The target was the archaeal signal recognition particle 19 kDa protein.

Target sequence: MAYDDDTAIVLWPEYFDSGLTRAQGRRLPTALCVKQPSLDMIAKGAILLDLEYRVIEDKSYPSDWPSKRGCVRVEKGKMKKSEILPKIGEILVKNQK

Starting nanobody, numbered sequentially along the chain: EVQLVESGGGVVQPGGSLRLSCAASGFDFDIYGMSWVRQAPGKGPEWVSSIRYNGSNKLYADSVKGRFTISRDNSKNTLYLQMNSLRPEDTALYYCARDSRSTGRRYRGGNFSHSSQGTLVTVSS

Modelled complex:
């Protein structure tokens, strides 16, 4: 399934950051998060889920706008966002060595 | 810092061959698609070839198909373009570009996140 600009699934590093509160952007339980996840870690997770993606380095999550941590935009895949987030979290936790 | 440094350009006779290299540093090379782009004197940029992050899904412009081969060695962070059967119309500044996407795609006016400065290829008798 291809996503368009209006329905794009965006994976912000803040979603998976164990050092942030949910108000600051975390969207998973801390057990499915890692410290300061990078775009490359998230992109490698997308690879394992057979997603096509674009890495965008110059954008900031709204509640964290000064950070410019970027994001990974999913462009093609079969999964809904609600399925992707926990699976990326699991992959990040398993690969944080 | 993200750096792309190309080499291998030069002067060659028609029918000759050249191999361009593009060394990458400052980023995780193996998650990005890569492209070669050329710009002939007085003309706009022309997409030449693209390759997926893992070396699959190689794409070529019709003008170079069958003569040019794109490849990459992710263990050396290097992108290559083997150019065979060169013609005078291949004369151009060739540069490599990092695609923001995982897949190499035919250029359709999309943005490359970073590009090299270019190496001149001159095909003349």
């Amino acid at each position: 399934m291809a996503y368009d600009d209006d329905t794009a699934i965006v994976l912000w590093p803040e979603y998976f950051d164990s050092g942030l509160t949910r108000a600051q952007g975390r969207r998973l339980p801390t057990a499915l998060c890692v410290k300061q996840p990078s775009l490359d870690m998230i992109a490698k997770g997308a690879i394992l889920l057979d997603l096509e993606y674009r890495v965008i380095e110059d954008k900031s999550y709204p509640s964290d706008w000064p950070s410019k941590r970027g994001c990974v935009r999913v462009e093609k895949g079969k999964m809904k966002k609600s399925e992707i987030l926990p699976k990326i979290g699991e992959i990040l936790v398993k690969n944080q060595k | 810092e993200v750096q792309l440094v190309e080499s291998g350009g030069g002067v060659v006779q028609p029918g000759g061959s050249l191999r361009l290299s593009c060394a990458a540093s400052g980023f995780d090379f193996d998650i990005y698609g890569m492209s070669w782009v050329r710009q002939a004197p007085g003309k706009g940029p022309e997409w030449v070839s693209s390759i997926r992050y893992n070396g699959s899904n190689k794409l070529y412009a019709d003008s170079v198909k069958g003569r040019f081969t794109i490849s990459r060695d992710n263990s050396k962070n290097t992108l290559y373009l083997q150019m065979n059967s060169l013609r005078p119309e291949d004369t151009a500044l060739y540069y490599c570009a990092r695609d923001s996407r995982s897949t190499g795609r035919r250029y359709r006016g999309g943005n490359f996140s970073h590009s090299s400065q270019g190496t001149l290829v001159t095909v003349s008798s």

Every structure and every verdict on binding here came from computation, and none from experiment.

## Round 1: Positions 31 and 53

The mutations I31L and Y53K, in the binder's CDR1 and CDR2 loops, lowered predicted affinity. One reshaped a hydrophobic side chain, and the other traded a ring for a positive charge. Neither design could be placed reliably on the target, so no contacts explained the loss. The starting nanobody remained the template, the best design so far.

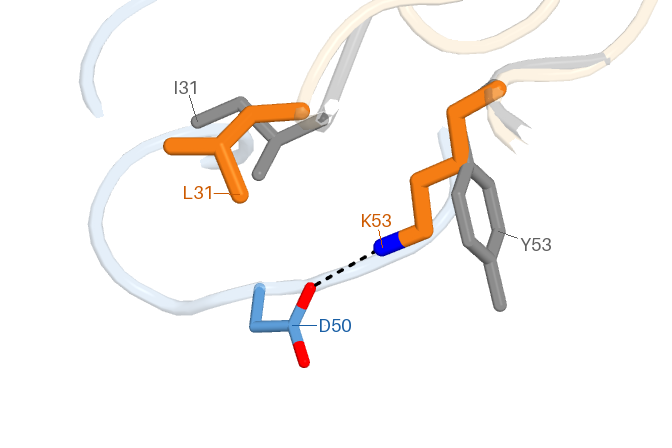
I31L and Y53K near target Asp50, with the old binder laid onto the new pose, old side chains in gray, new ones in orange and target residues in blue. Throughout, dashed lines are the polar contacts of just the one model drawn; the text counts only contacts that most of the models share.

## Round 2: Two tyrosines in CDR3

With R101Y and S102Y, predicted affinity was lower than the template's. Aromatic rings often supply binding surface, but these brought no well-defined complex, and both were dropped.

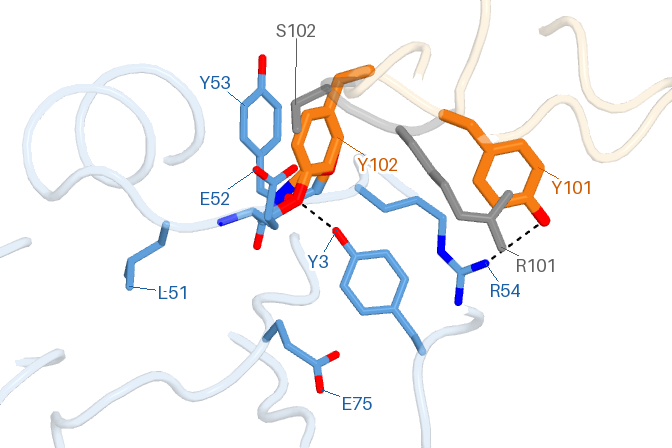
R101Y and S102Y with target Tyr3, Leu51, Glu52, Tyr53, Arg54 and Glu75.

## Round 3: An aspartate and a proline

Next came N54D in CDR2 and R101P in CDR3, and predicted affinity was again lower. Adding a negative charge and restricting the backbone left the binder's placement uncertain, with no contacts to interpret.

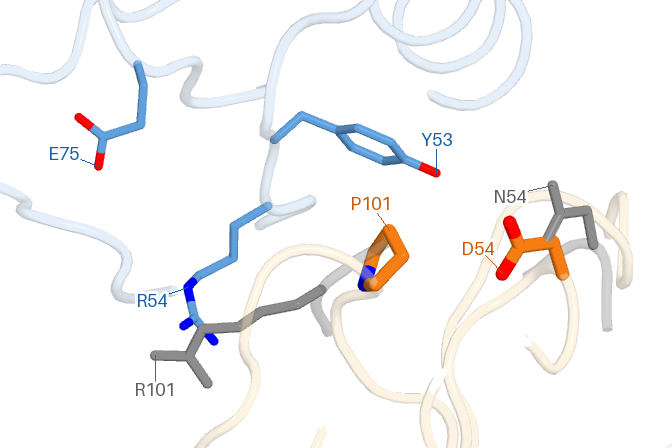
N54D and R101P with target Tyr53, Arg54 and Glu75.

## Round 4: Positions 31 and 56

I31V and S56G gave higher predicted affinity, and both entered the template. For the first time, the model showed a credible complex. Binder Val31 rested against Ala43, Lys44 and Ile47 on a target helix and made a backbone hydrogen bond to target Tyr53. Gly56, in CDR2, had no lasting contact.

Valine, one carbon smaller than isoleucine or leucine, may have fitted the helix better. Glycine could also have helped indirectly by freeing its loop, and the two effects were not separated.

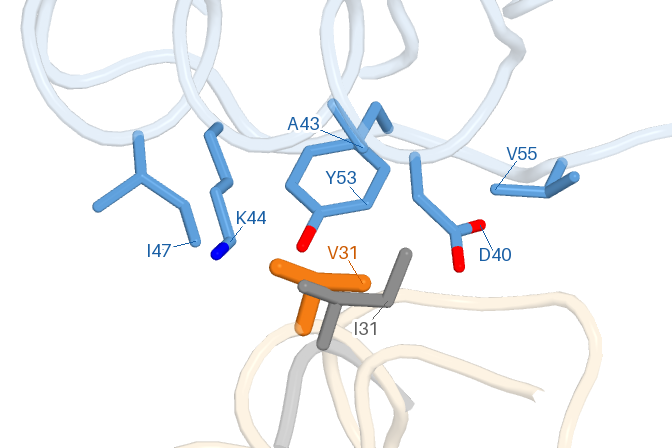
I31V among target Asp40, Ala43, Lys44, Ile47, Tyr53 and Val55.

## Round 5: A ring at position 31

V31Y alone made predicted affinity much lower. Where valine had nestled against target Ala43, Lys44 and Ile47, tyrosine left no dependable binding arrangement. The likely reading was that this spot had room for only a compact side chain, and Val31 stayed.

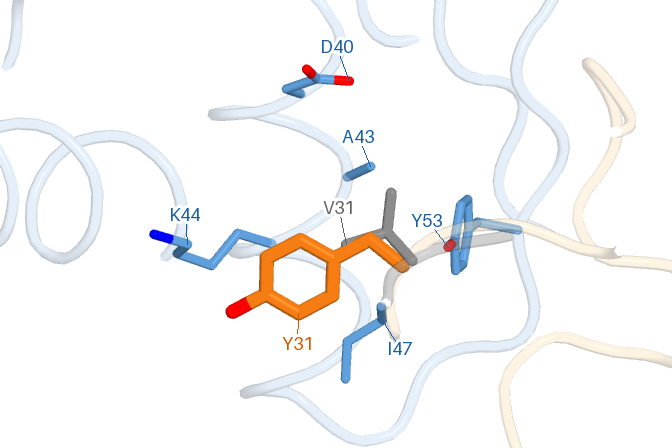
V31Y beside target Asp40, Ala43, Lys44, Ile47 and Tyr53.

## Round 6: The hydroxyl at position 32

The CDR1 mutation Y32F led to lower predicted affinity. In the template, Tyr32 lay against target Asp40 and Val55, spanning helix and strand, and hydrogen-bonded to Asp40. Phenylalanine kept the ring without the hydroxyl, and the complex became uncertain. That suggested a real role for the hydrogen bond.

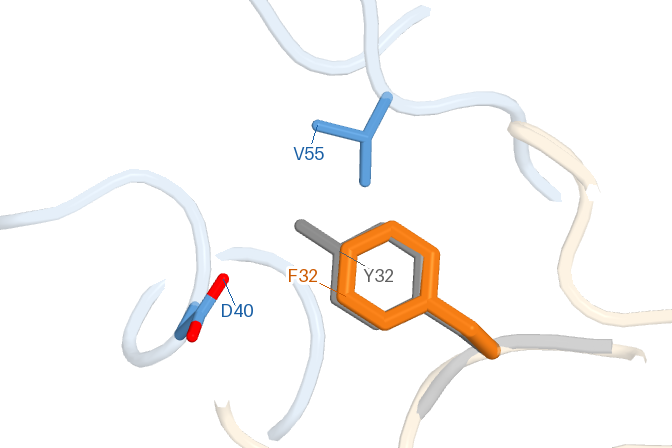
Y32F with target Asp40 and Val55.

## Round 7: Positions 28 and 32

When D28K was paired with Y32N, predicted affinity was far lower. Binder Asp28 had made a salt bridge to target Lys44 and a backbone hydrogen bond to target Asp40, despite sharing the latter's charge. Lysine reversed the charge at 28, while asparagine removed the ring at 32. The variant had no reliable placement, and either mutation could have been responsible.

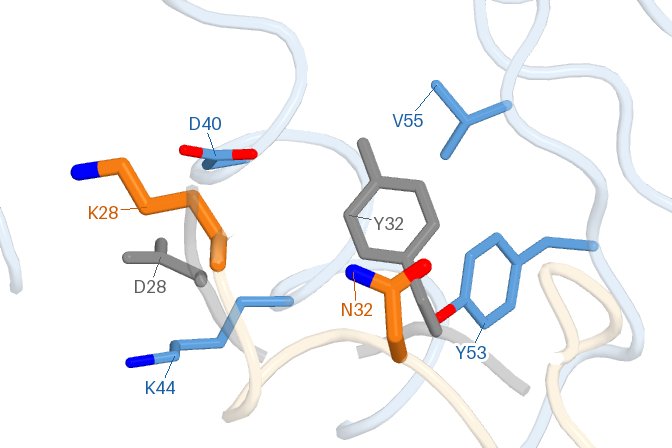
D28K and Y32N with target Asp40, Lys44, Tyr53 and Val55.

## Round 8: Charges in CDR3

Together, S100D and R101Q produced higher predicted affinity and were carried forward. Binder Ser100 had leaned on target Arg54 and shared a backbone hydrogen bond with Val55. Asp100 kept that bond and packed against Val55 instead, although it sat near the negative target Glu57.

Gln101 preserved Arg101's packing against target Arg54 without placing two positive charges together. That relief may have helped offset the loss of two salt bridges, from binder Arg101 to target Glu75 and from binder Asp28 to target Lys44.

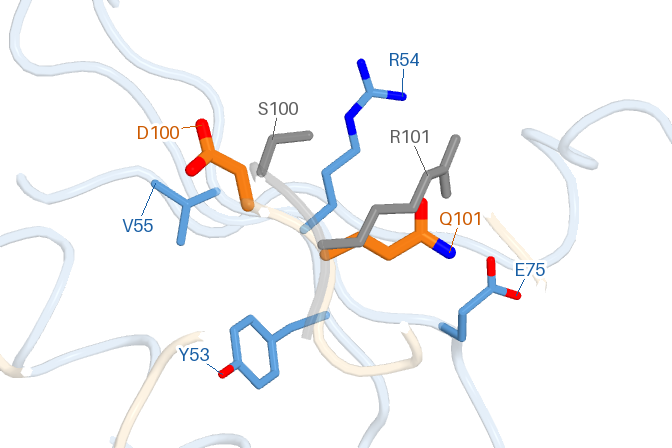
S100D and R101Q with target Tyr53, Arg54, Val55 and Glu75.

## Round 9: Serine at position 100

The reversion D100S lowered predicted affinity. Serine retained the backbone hydrogen bond with target Val55 but lost the packing against it. This isolated a contribution from Asp100: with Gln101 alongside, its fit against the strand apparently outweighed any repulsion from target Glu57. The template kept the aspartate.

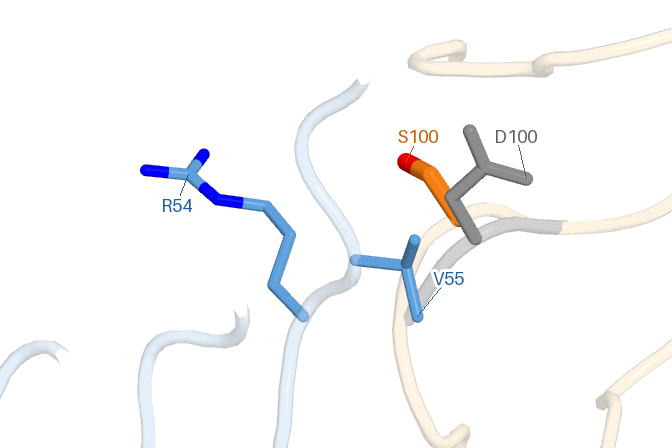
D100S beside target Arg54 and Val55.

## Round 10: Positions 30 and 114

D30W in CDR1 and H114K at the end of CDR3 left predicted affinity lower. Trp30 packed against target Lys44 and Ile47, which Asp30 had only grazed. Lys114 replaced histidine's hydrogen bond to target Glu57 with a salt bridge, and binder Asp100 was no longer close to that glutamate. All of this looked favorable, so the contacts did not explain the result. Neither mutation was kept.

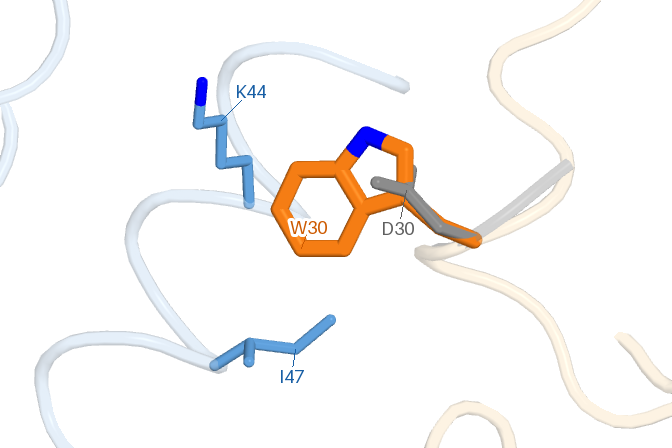
D30W with target Lys44 and Ile47.

## Round 11: Moving the CDR1 ring

Combining V31Y with Y32A resulted in much lower predicted affinity. Shifting the tyrosine by one position removed both the valine that met target Lys44 and Ile47 and the side chain that bonded to target Asp40. No convincing complex remained, in line with the single mutations at these positions.

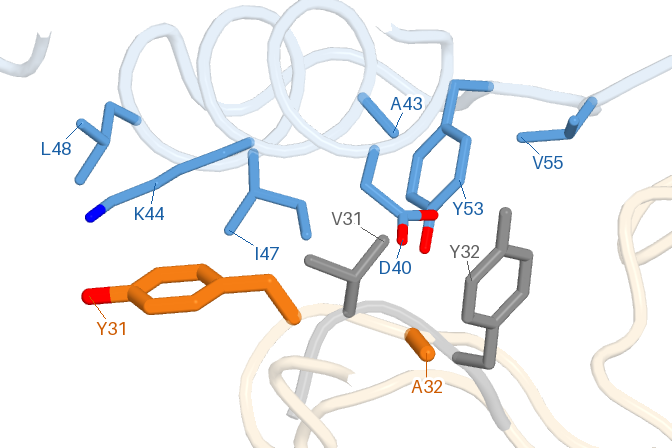
V31Y and Y32A among target Asp40, Ala43, Lys44, Ile47, Leu48, Tyr53 and Val55.

## Round 12: Lysine at position 32

For Y32K, predicted affinity came out far lower than the template's. Lysine might in principle have paired with target Asp40, but the model settled on no clear arrangement. The site seemed to need both parts of tyrosine, the hydroxyl for Asp40 and the ring for packing against Asp40 and Val55.

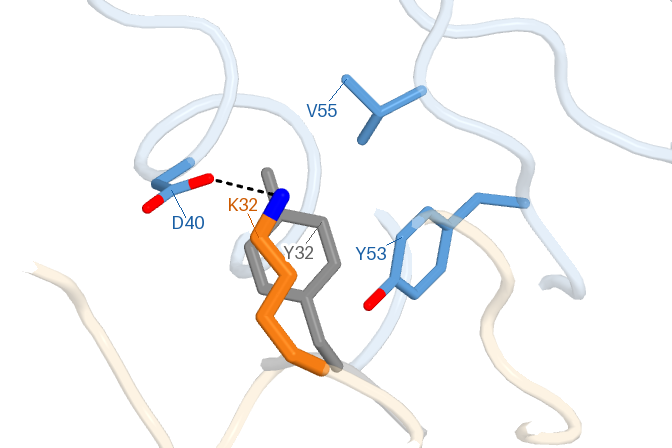
Y32K near target Asp40, Tyr53 and Val55.

## Round 13: Lysine at position 102

S102K, in CDR3, sent predicted affinity sharply lower. Binder Ser102 had hydrogen-bonded to target Glu52 and sat against target Tyr53, holding that residue's backbone through both its own backbone and its hydroxyl. With lysine, the binder could no longer be positioned with confidence. A long side chain probably could not fit so close to the strand, even with a glutamate nearby.

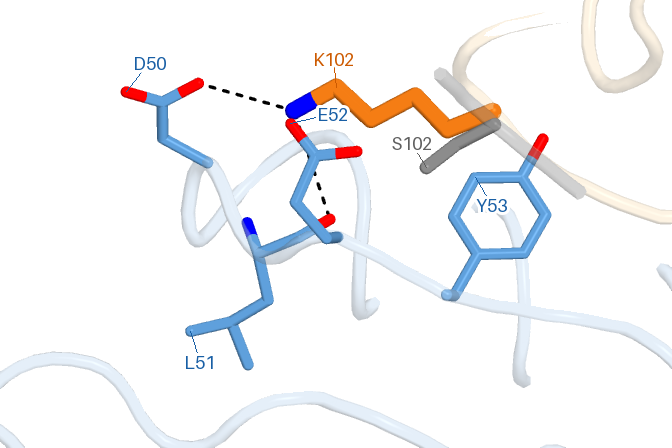
S102K with target Asp50, Leu51, Glu52 and Tyr53.

## Round 14: Positions 53 and 111

The binder mutations Y53L and N111S gave far lower predicted affinity. The binder's own Tyr53 had lain against target Ile47, whereas Asn111 in CDR3 only brushed target Arg54. The variant lacked a trustworthy placement. Losing the ring was the more plausible cause, though an effect on CDR3 shape could not be excluded.

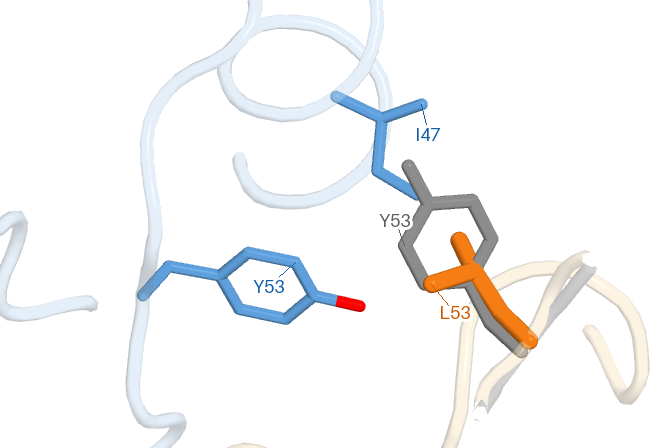
Y53L near target Ile47 and Tyr53, with the variant laid onto the earlier design's pose.

## Round 15: Positions 106 and 107

After R106P and Y107S, predicted affinity was about the same. Neither CDR3 position engaged the target consistently before or after, which probably explained why such large chemical changes were tolerated. The template stayed as it was.

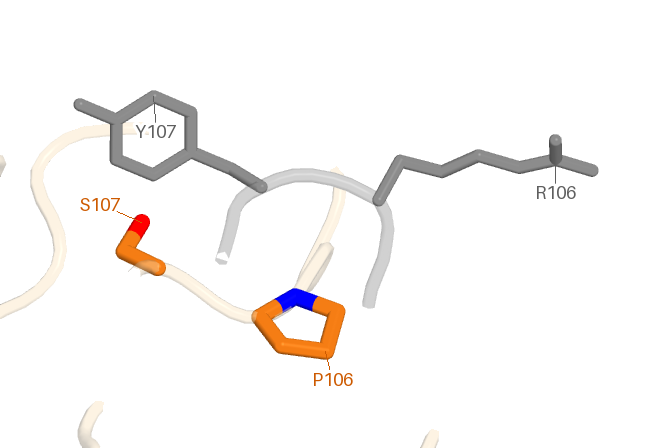
R106P and Y107S, with the old binder laid onto the new pose and no target residue close enough to draw.

## Round 16: Tryptophan at position 28

D28W yielded higher predicted affinity and joined the template. Binder Asp28 had been touching target Asp40, putting two negative charges together. Trp28 kept that packing and the backbone hydrogen bond, removed the like charge, and also reached Met41 and Lys44 on the target helix. The gain belonged to this one mutation, plausibly through both reduced repulsion and broader nonpolar contact.

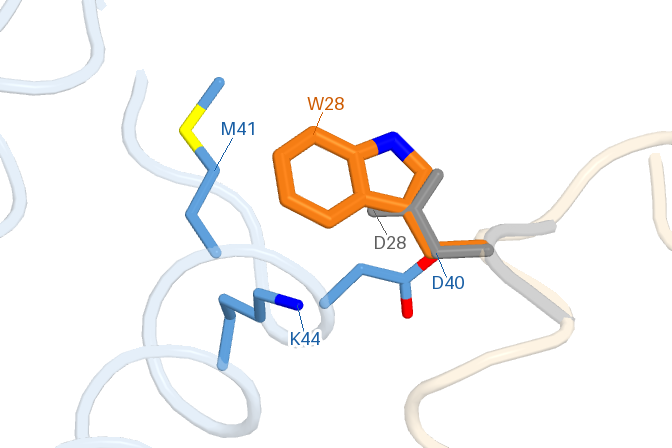
D28W against target Asp40, Met41 and Lys44.

## Round 17: Positions 33 and 102

G33A with S102G brought predicted affinity lower. Binder position 33 made no persistent contact in either form. Gly102 kept the backbone pairing with target Tyr53 but lost serine's packing, its other bond to that backbone and its bond to target Glu52. The salt bridge to Glu52 also passed from binder Arg52 to Arg105. The missing serine side chain was the likeliest cause, and the pair was dropped.

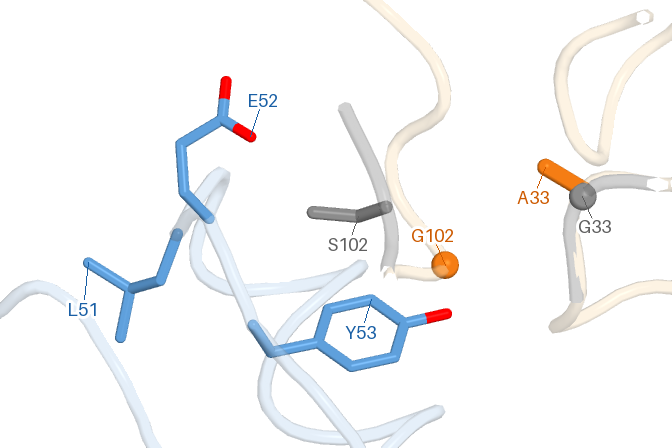
S102G and G33A with target Leu51, Glu52 and Tyr53.

## Round 18: Two glycines to alanine

G33A and G104A left predicted affinity essentially unchanged, and the template was retained. Neither binder position held a steady contact as glycine or alanine. Tolerance of Ala33 here supported the inference that S102G had caused the previous loss.

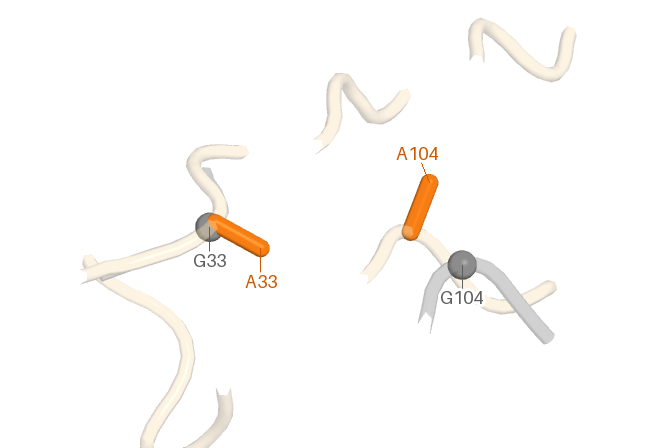
G33A and G104A, with no target residue near enough to be shown.

## The resulting design

The best design was the template from round 16, carrying D28W, I31V, S56G, S100D and R101Q. Its predicted affinity was far higher than the starting nanobody's, although the interface was modelled with only moderate confidence.

Final sequence: EVQLVESGGGVVQPGGSLRLSCAASGFWFDVYGMSWVRQAPGKGPEWVSSIRYNGGNKLYADSVKGRFTISRDNSKNTLYLQMNSLRPEDTALYYCARDDQSTGRRYRGGNFSHSSQGTLVTVSS

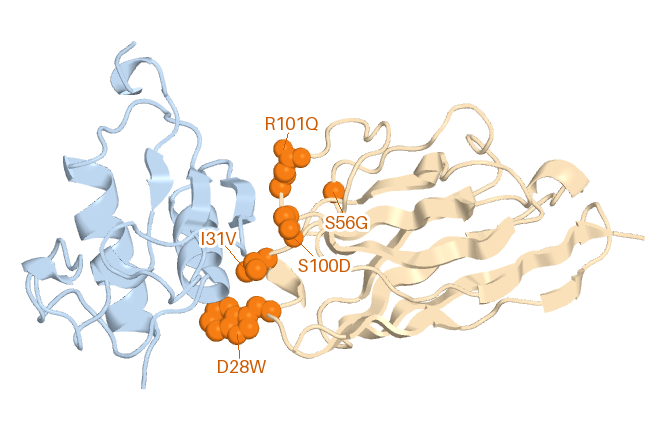
The whole final complex, with the target in pale blue, the binder in pale orange and side chains that differ from the start as orange spheres.

Along the target helix, the predictions favored a broad, uncharged Trp28 over Asp40, Met41 and Lys44, and a compact, hydrophobic Val31 against Ala43, Lys44 and Ile47. Position 32 called for tyrosine, with both ring and hydroxyl, to meet target Asp40 and Val55. Binder Tyr53 covered target Ile47, and binder Asp30 formed a salt bridge with target Lys44 in the final model.

Along the target strand, they favored backbone pairing by short polar residues, with binder Asp100 opposite Val55 and binder Ser102 opposite Tyr53. Between them, neutral Gln101 hydrogen-bonded to target Arg54. The target's flanking glutamates had partners too: Glu52 paired with binder Arg52, and Glu57 with binder Arg98 and His114, though neither arginine was ever mutated.

The predictions argued against a bulky ring at 31, every tested replacement of Tyr32, and lengthening or removing the side chain at 102. On the weaker evidence of paired mutations, they also favored leaving binder Asp30, Tyr53 and His114 in place.